# Nanobody design against a Kitasatospora albolonga STAS domain-containing protein

Target, the STAS domain-containing protein: MDTPHITPHPDGWIEPVQLKITTYGTADGAVVVHLAGEISLDEGPNLQDTLAQALEPVLRCLIVDMAEVFFCDSAGLNALLNTRTATTTAGVDLVLTGVGERITRLFWATGTAEVFTVIATVQEALDRPGDGSTP

Starting nanobody, numbered sequentially: QVQLQESGGGLVQAGGSLRLSCAASGTLSNVFFTGWYRQAPGKEREFVATIFRRGGTRYADSVKGRFTISRDNAKNTVYLQMNSLKPEDTAVYYCAVIGWGFTVLVYWGQGTQVTVSS

Backbone model:
């Protein structure tokens, strides 16, 4: 199925770009969830369910890559906060990567900036030492 | 609503074993995982072990290889088998059930004391 794009409506309505979610695991026990598009009210619950499913195989950390996310509303923020609660409770690190300036401002405006670990890129997040089990 | 009852705690000598039980009553259709946590006096509550709805398990490094989490779905009960106990395992042990829906709901038990004497 093709990635959703803005589709013109006959009377001039333009539908929002839908959120595309891609998930993969790494050999060292990280799971990367790549997000592209907009996290709107309609997409918040779907994102939350996807992140919950992605958490179960995680051995080391869950990485949410937001480098292609251009908009995040309160439902999207709640999905991320709920994921943080779940990862903390499960003893799993949560890392956000590629957070753009607009979403960074959302985090500060809502008082949630300090609750997330934010790193610039997925590769930097993957390069972090885990629990120190190997040098 | 969910009610959790821990049992199986007690006093044991170092090297001994205990089996903790967390019996759930009521209905929580959206259980995502059940976990065990512990809190020693003057310390923060720490993660011990988790069992997810689909059977995956996780353990803190300090207990890996000594503790085993398991589940009996017929009894709505999650167990923590604790072998090779050490004095540093002394703590109040809590179970928690994490529900996953519009918001995350965390239900805690009342705790059961585990004391490991040297």

All structures and binding changes described here were computed, not measured.

## T103P

With T103P in CDR3, predicted binding was about unchanged, and the starting design remained the template. That design had no reliable pose for comparison, and the new proline only grazed target Asn82.

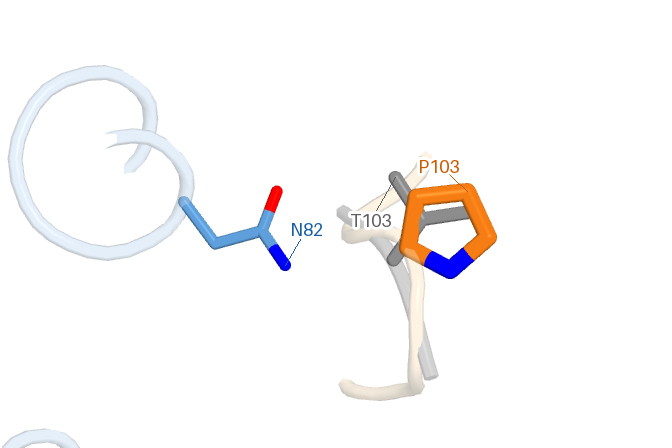
T103P beside target Asn82, with the old side chain gray, the new one orange and target residues blue. Each close-up shows one of several predicted models, with close polar atoms joined by dashes; the discussion ignores those that don't recur across predictions.

## F32R

Next to the template, the CDR1 variant F32R was predicted to bind better. Where Phe32 could not be placed with confidence, Arg32 lay against target Ala52 and Gln53 and formed a salt bridge with Glu56. Pairing with this acidic helix probably helped orient the nanobody. The variant became the template.

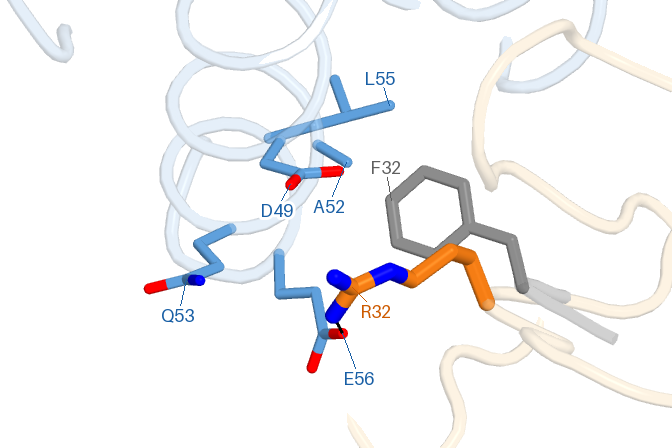
F32R with target Asp49, Ala52, Gln53, Leu55 and Glu56.

## G56N

For G56N in CDR2, the predicted outcome was a gain of affinity. The glycine had made no lasting contact, whereas the asparagine rested on target Glu56 and hydrogen-bonded to its backbone. The backbone of binder Arg54 also gained a bond to that glutamate, suggesting a more firmly seated loop. The mutation was kept.

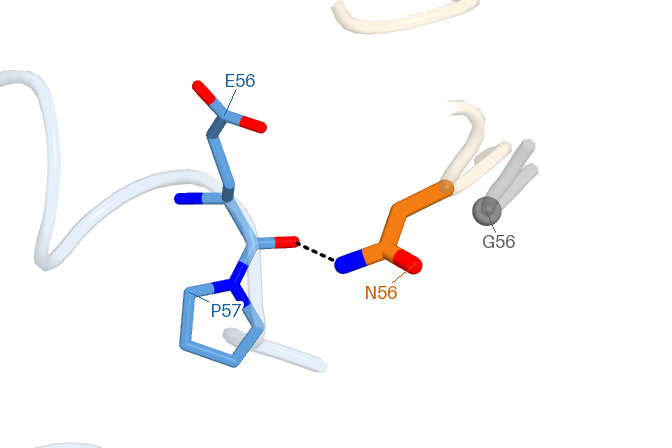
G56N with target Glu56 and Pro57.

## N56G/W100F

N56G/W100F was modelled as strongly affinity-reducing and was dropped. No dependable pose remained. The pair removed the asparagine that had bonded to target Glu56 and shrank CDR3's Trp100, which had covered target Leu51, Ala52, Thr83 and Ala86. Either loss could have contributed.

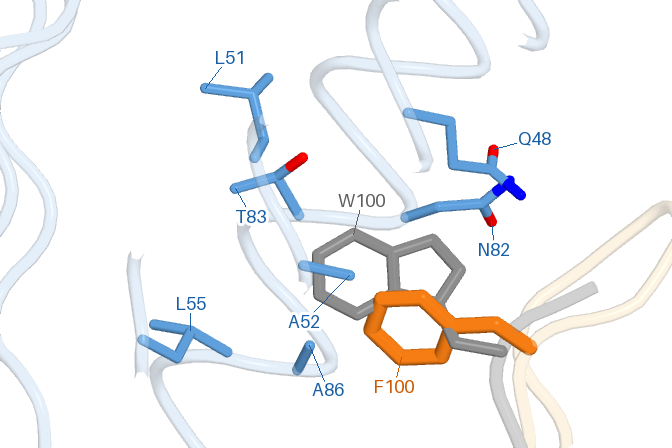
W100F with target residues including Leu51, Ala52, Thr83 and Ala86.

## G101Q

The CDR3 variant G101Q performed like the template in the prediction and was not adopted. Glutamine, like glycine, only brushed target Gln48, so its longer side chain apparently found little to hold. Binder Trp100 added a contact with target Asn82, without evident benefit.

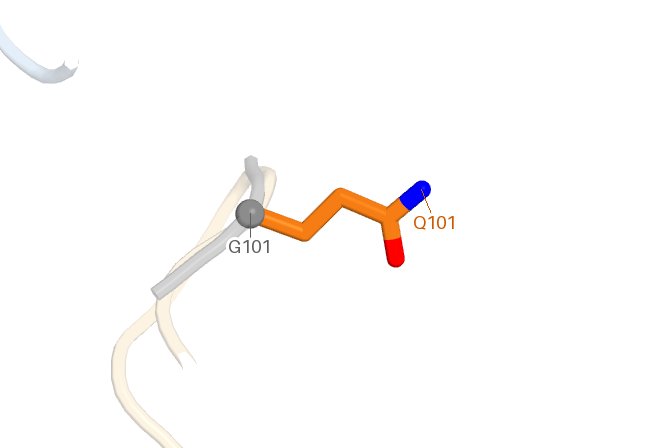
G101Q, with no target residue near enough to be drawn.

## R54G/G101S

When R54G/G101S was introduced, predicted binding improved, and both mutations were carried forward. In CDR2, Gly54 gave up the arginine's packing against target Glu56 but kept the backbone hydrogen bond, which needs no side chain. Ser101 scarcely reached target Gln48, while binder Trp100 gained packing on target Asn82. That contact had also appeared with the neutral G101Q, so the contacts did not explain the gain.

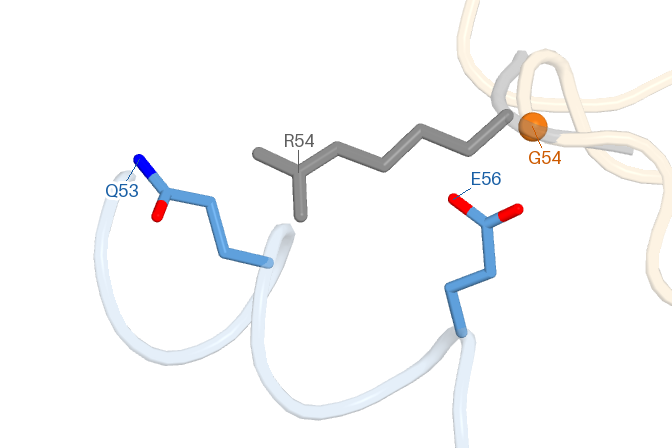
R54G with target Gln53 and Glu56.

## F52Y

Compared with the template, the F52Y variant was expected to bind far worse, and it was discarded. Phe52 in CDR2 had sat against target Leu55 and Glu56; with tyrosine, the nanobody could not be docked reliably. The added hydroxyl may have been hard to accommodate in this particular template.

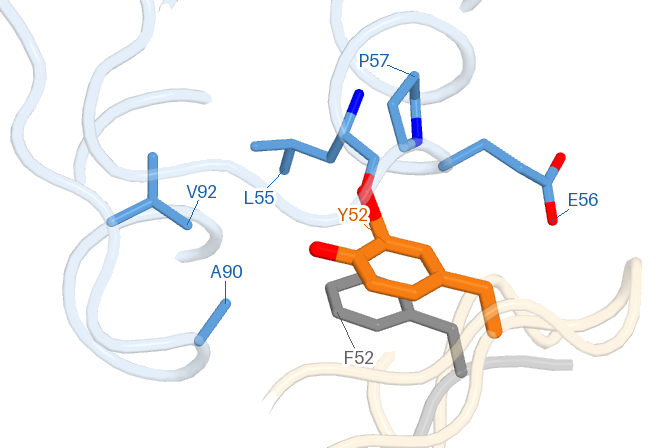
F52Y with target Leu55, Glu56, Pro57, Ala90 and Val92.

## G54R/W100F/T103G

The prediction for G54R/W100F/T103G was a large loss of affinity, so the template stood. Binder Gly54 had hydrogen-bonded to target Glu56, Trp100 to target Gln48, and Thr103 to target Asn82, but the variant had no trustworthy pose. Phenylalanine and glycine lack hydrogen-bonding side chains, a plausible cost, although no single mutation could be blamed.

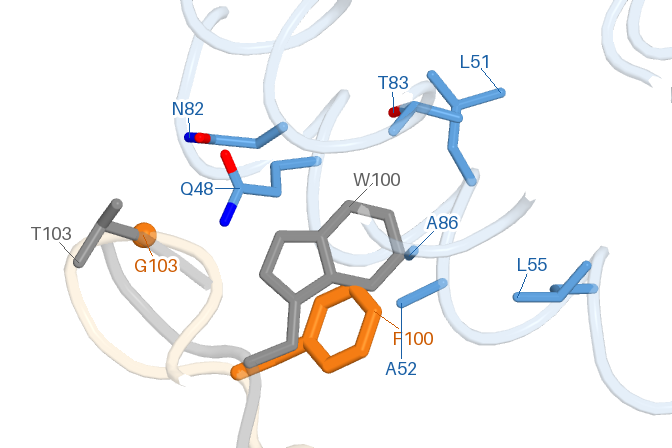
W100F/T103G with target residues including Gln48, Leu51, Asn82 and Ala86.

## F33M/W100I/V104Y

F33M/W100I/V104Y was computed to be sharply affinity-reducing and was rejected. Three packing residues changed together: CDR1's Phe33, on target Ala86, Thr89 and Ala90; Trp100, spanning two target helices; and CDR3's Val104, on target Asn82 and Thr85. Removing two aromatic rings while enlarging the valine probably spoiled the fit, and no convincing pose emerged.

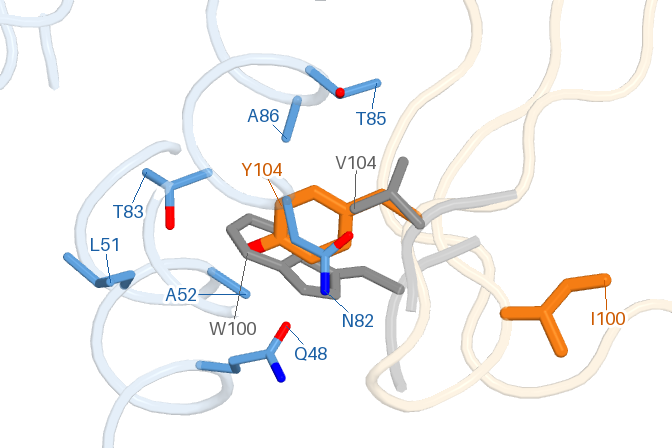
W100I/V104Y laid onto the earlier design's pose, with target residues including Gln48, Asn82, Thr85 and Ala86.

## V104I

V104I underperformed the template in predicted binding and was not kept. Valine had touched target Asn82 and Thr85, while isoleucine held only Asn82. Hydrogen bonds also disappeared from binder Trp100 to target Gln48, and from binder Thr103 and the Phe102 backbone to target Asn82. One extra methylene seemed enough to shift CDR3.

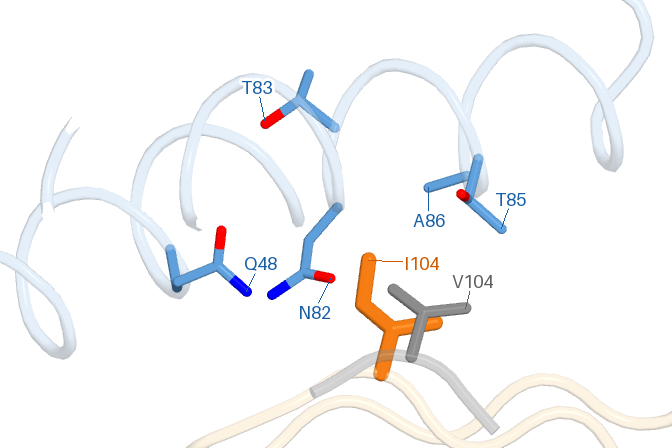
V104I with target Gln48, Asn82, Thr83, Thr85 and Ala86.

## F33V/W100R

With F33V/W100R introduced, predicted binding was severely impaired, and the template was retained. The complex no longer settled into a credible arrangement. Valine offered less surface than Phe33 for target Ala86, Thr89 and Ala90, and arginine brought charge to the largely nonpolar patch under Trp100. Either could have been responsible.

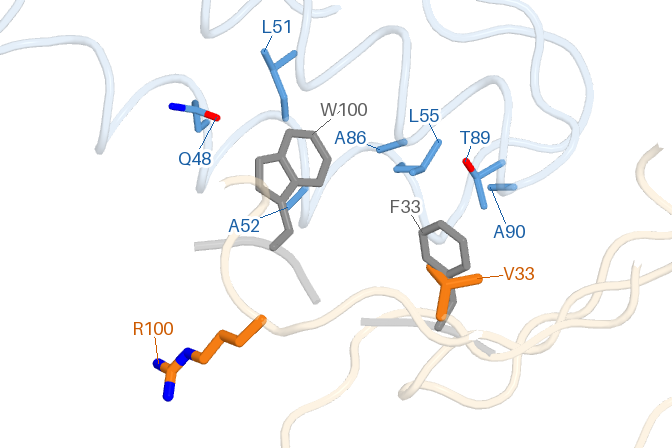
F33V/W100R laid onto the earlier design's pose, with target residues including Leu51, Ala52, Ala86 and Thr89.

## W100F/S101G/V104I

Beside the template, the W100F/S101G/V104I variant was predicted to bind worse, and it was set aside. Phe100 contacted target Gln48, Ala52 and Ala86, but lacked tryptophan's hydrogen bond and its reach to Leu51, Asn82 and Thr83. Gly101, like serine, skimmed target Gln48, and Ile104 traded target Thr85 for Gln48 and Ala86.

Elsewhere, binder Asn56 gained a backbone bond to target Glu56, but Phe33 left target Ala86 and Phe102 lost its bond to target Asn82. The smaller ring probably filled the site less well, though V104I had been unfavorable by itself.

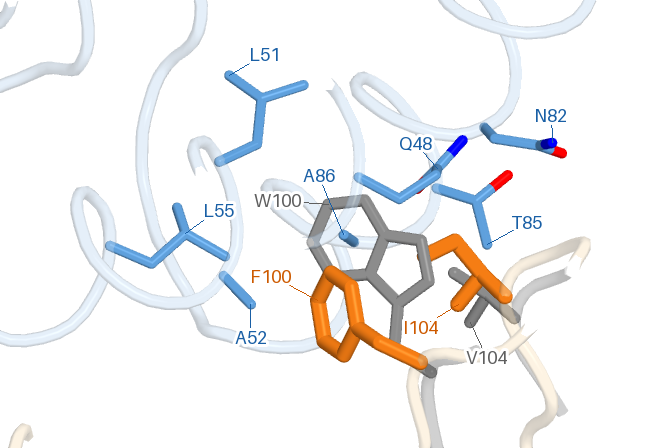
W100F/V104I with target residues including Gln48, Ala52, Asn82 and Ala86.

## T103D

For T103D, the computed outcome was a large loss of affinity, leaving the template unchanged. Threonine had hydrogen-bonded to target Asn82, whereas aspartate made only glancing contact with it and Gln48. Target Gln48 gained a bond to the binder's Ser101 backbone but lost the one to Trp100. A charged carboxylate, unable to donate a hydrogen bond, was perhaps a poor substitute for the hydroxyl.

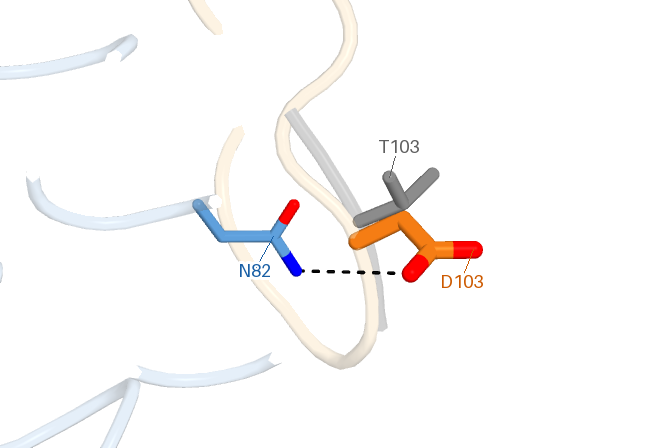
T103D with target Asn82.

## F52Y/G99E/F102N

F52Y/G99E/F102N was modelled as affinity-enhancing and became the template. Tyr52 kept phenylalanine's packing on target Leu55 and Glu56. In CDR3, Asn102 preserved the backbone bonds to target Gln48 and Asn82, and position 99 made no persistent contact before or after.

Binder Phe33 now reached target Leu55, and binder Arg58 moved its hydrogen bond from the backbone of target Leu59 to that of Ala90. Binder Thr50 lost contact with Ala90, and Asn56 lost its bond to the target Glu56 backbone. Since F52Y alone had fared so badly, one or both partners presumably made it tolerable, but the contacts did not show how.

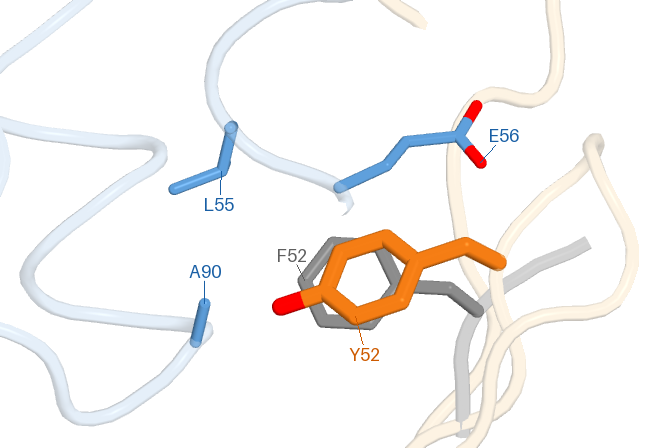
F52Y with target Leu55, Glu56 and Ala90.

## I98V/L105D

The CDR3 variant I98V/L105D outperformed the template in predicted binding and was adopted. Val98 rested on target Thr89 as isoleucine had, and neither leucine nor aspartate at binder position 105 engaged the target consistently. The contacts left the gain unexplained, and neither mutation was tested alone.

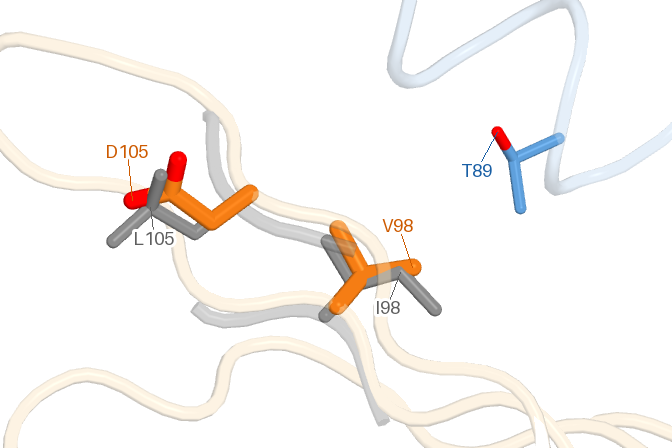
I98V/L105D with target Thr89.

## F32R/F52Y/R54G/G56N/I98V/G99E/G101S/F102N/L105D

These mutations made up the best design, which had a confidently modelled interface and was predicted to bind far better than the start.

Final sequence: QVQLQESGGGLVQAGGSLRLSCAASGTLSNVRFTGWYRQAPGKEREFVATIYRGGNTRYADSVKGRFTISRDNAKNTVYLQMNSLKPEDTAVYYCAVVEWSNTVDVYWGQGTQVTVSS

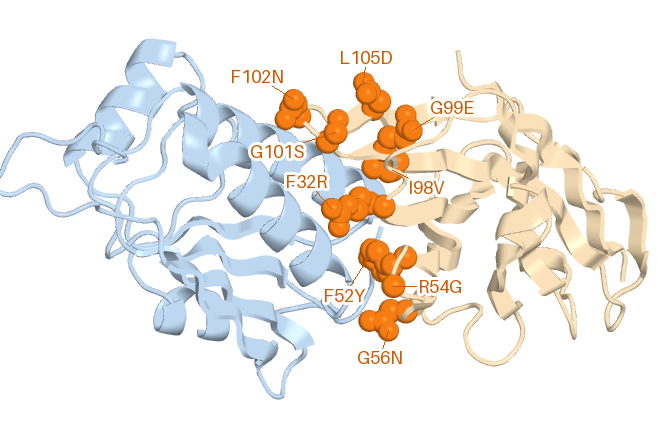
The final complex, with the target pale blue, the binder pale orange and side chains that differ from the start as orange spheres.

The predictions favored large aromatic side chains against the target's helices. Binder Trp100 covered target Leu51, Ala52, Asn82, Thr83 and Ala86 and hydrogen-bonded to Gln48, while Phe33 covered target Leu55, Ala86, Thr89 and Ala90. Every variant replacing either fared worse, though always with other mutations present. Tyr52 lay on target Leu55 and Glu56, and the compact Val98 and Val104 met target Thr89 and Asn82/Thr85, respectively.

Around this core, the predictions favored positive charge near the acidic helix, where binder Arg32 and Arg53 both ended in salt bridges with target Asp49. Backbone hydrogen bonds joined binder Gly54 to target Glu56 and Asn102 to target Asn82, while framework Tyr37 and CDR2's Arg58 bonded to the target backbone at Thr89 and Ala90. Binder Asn56 and Thr103 appeared worth keeping, although neither showed a steady contact in the final complex. The changes to avoid, by these predictions, were a smaller or charged residue at 100, loss of the ring at 33, aspartate at 103, added bulk at 104, and F52Y without G99E/F102N.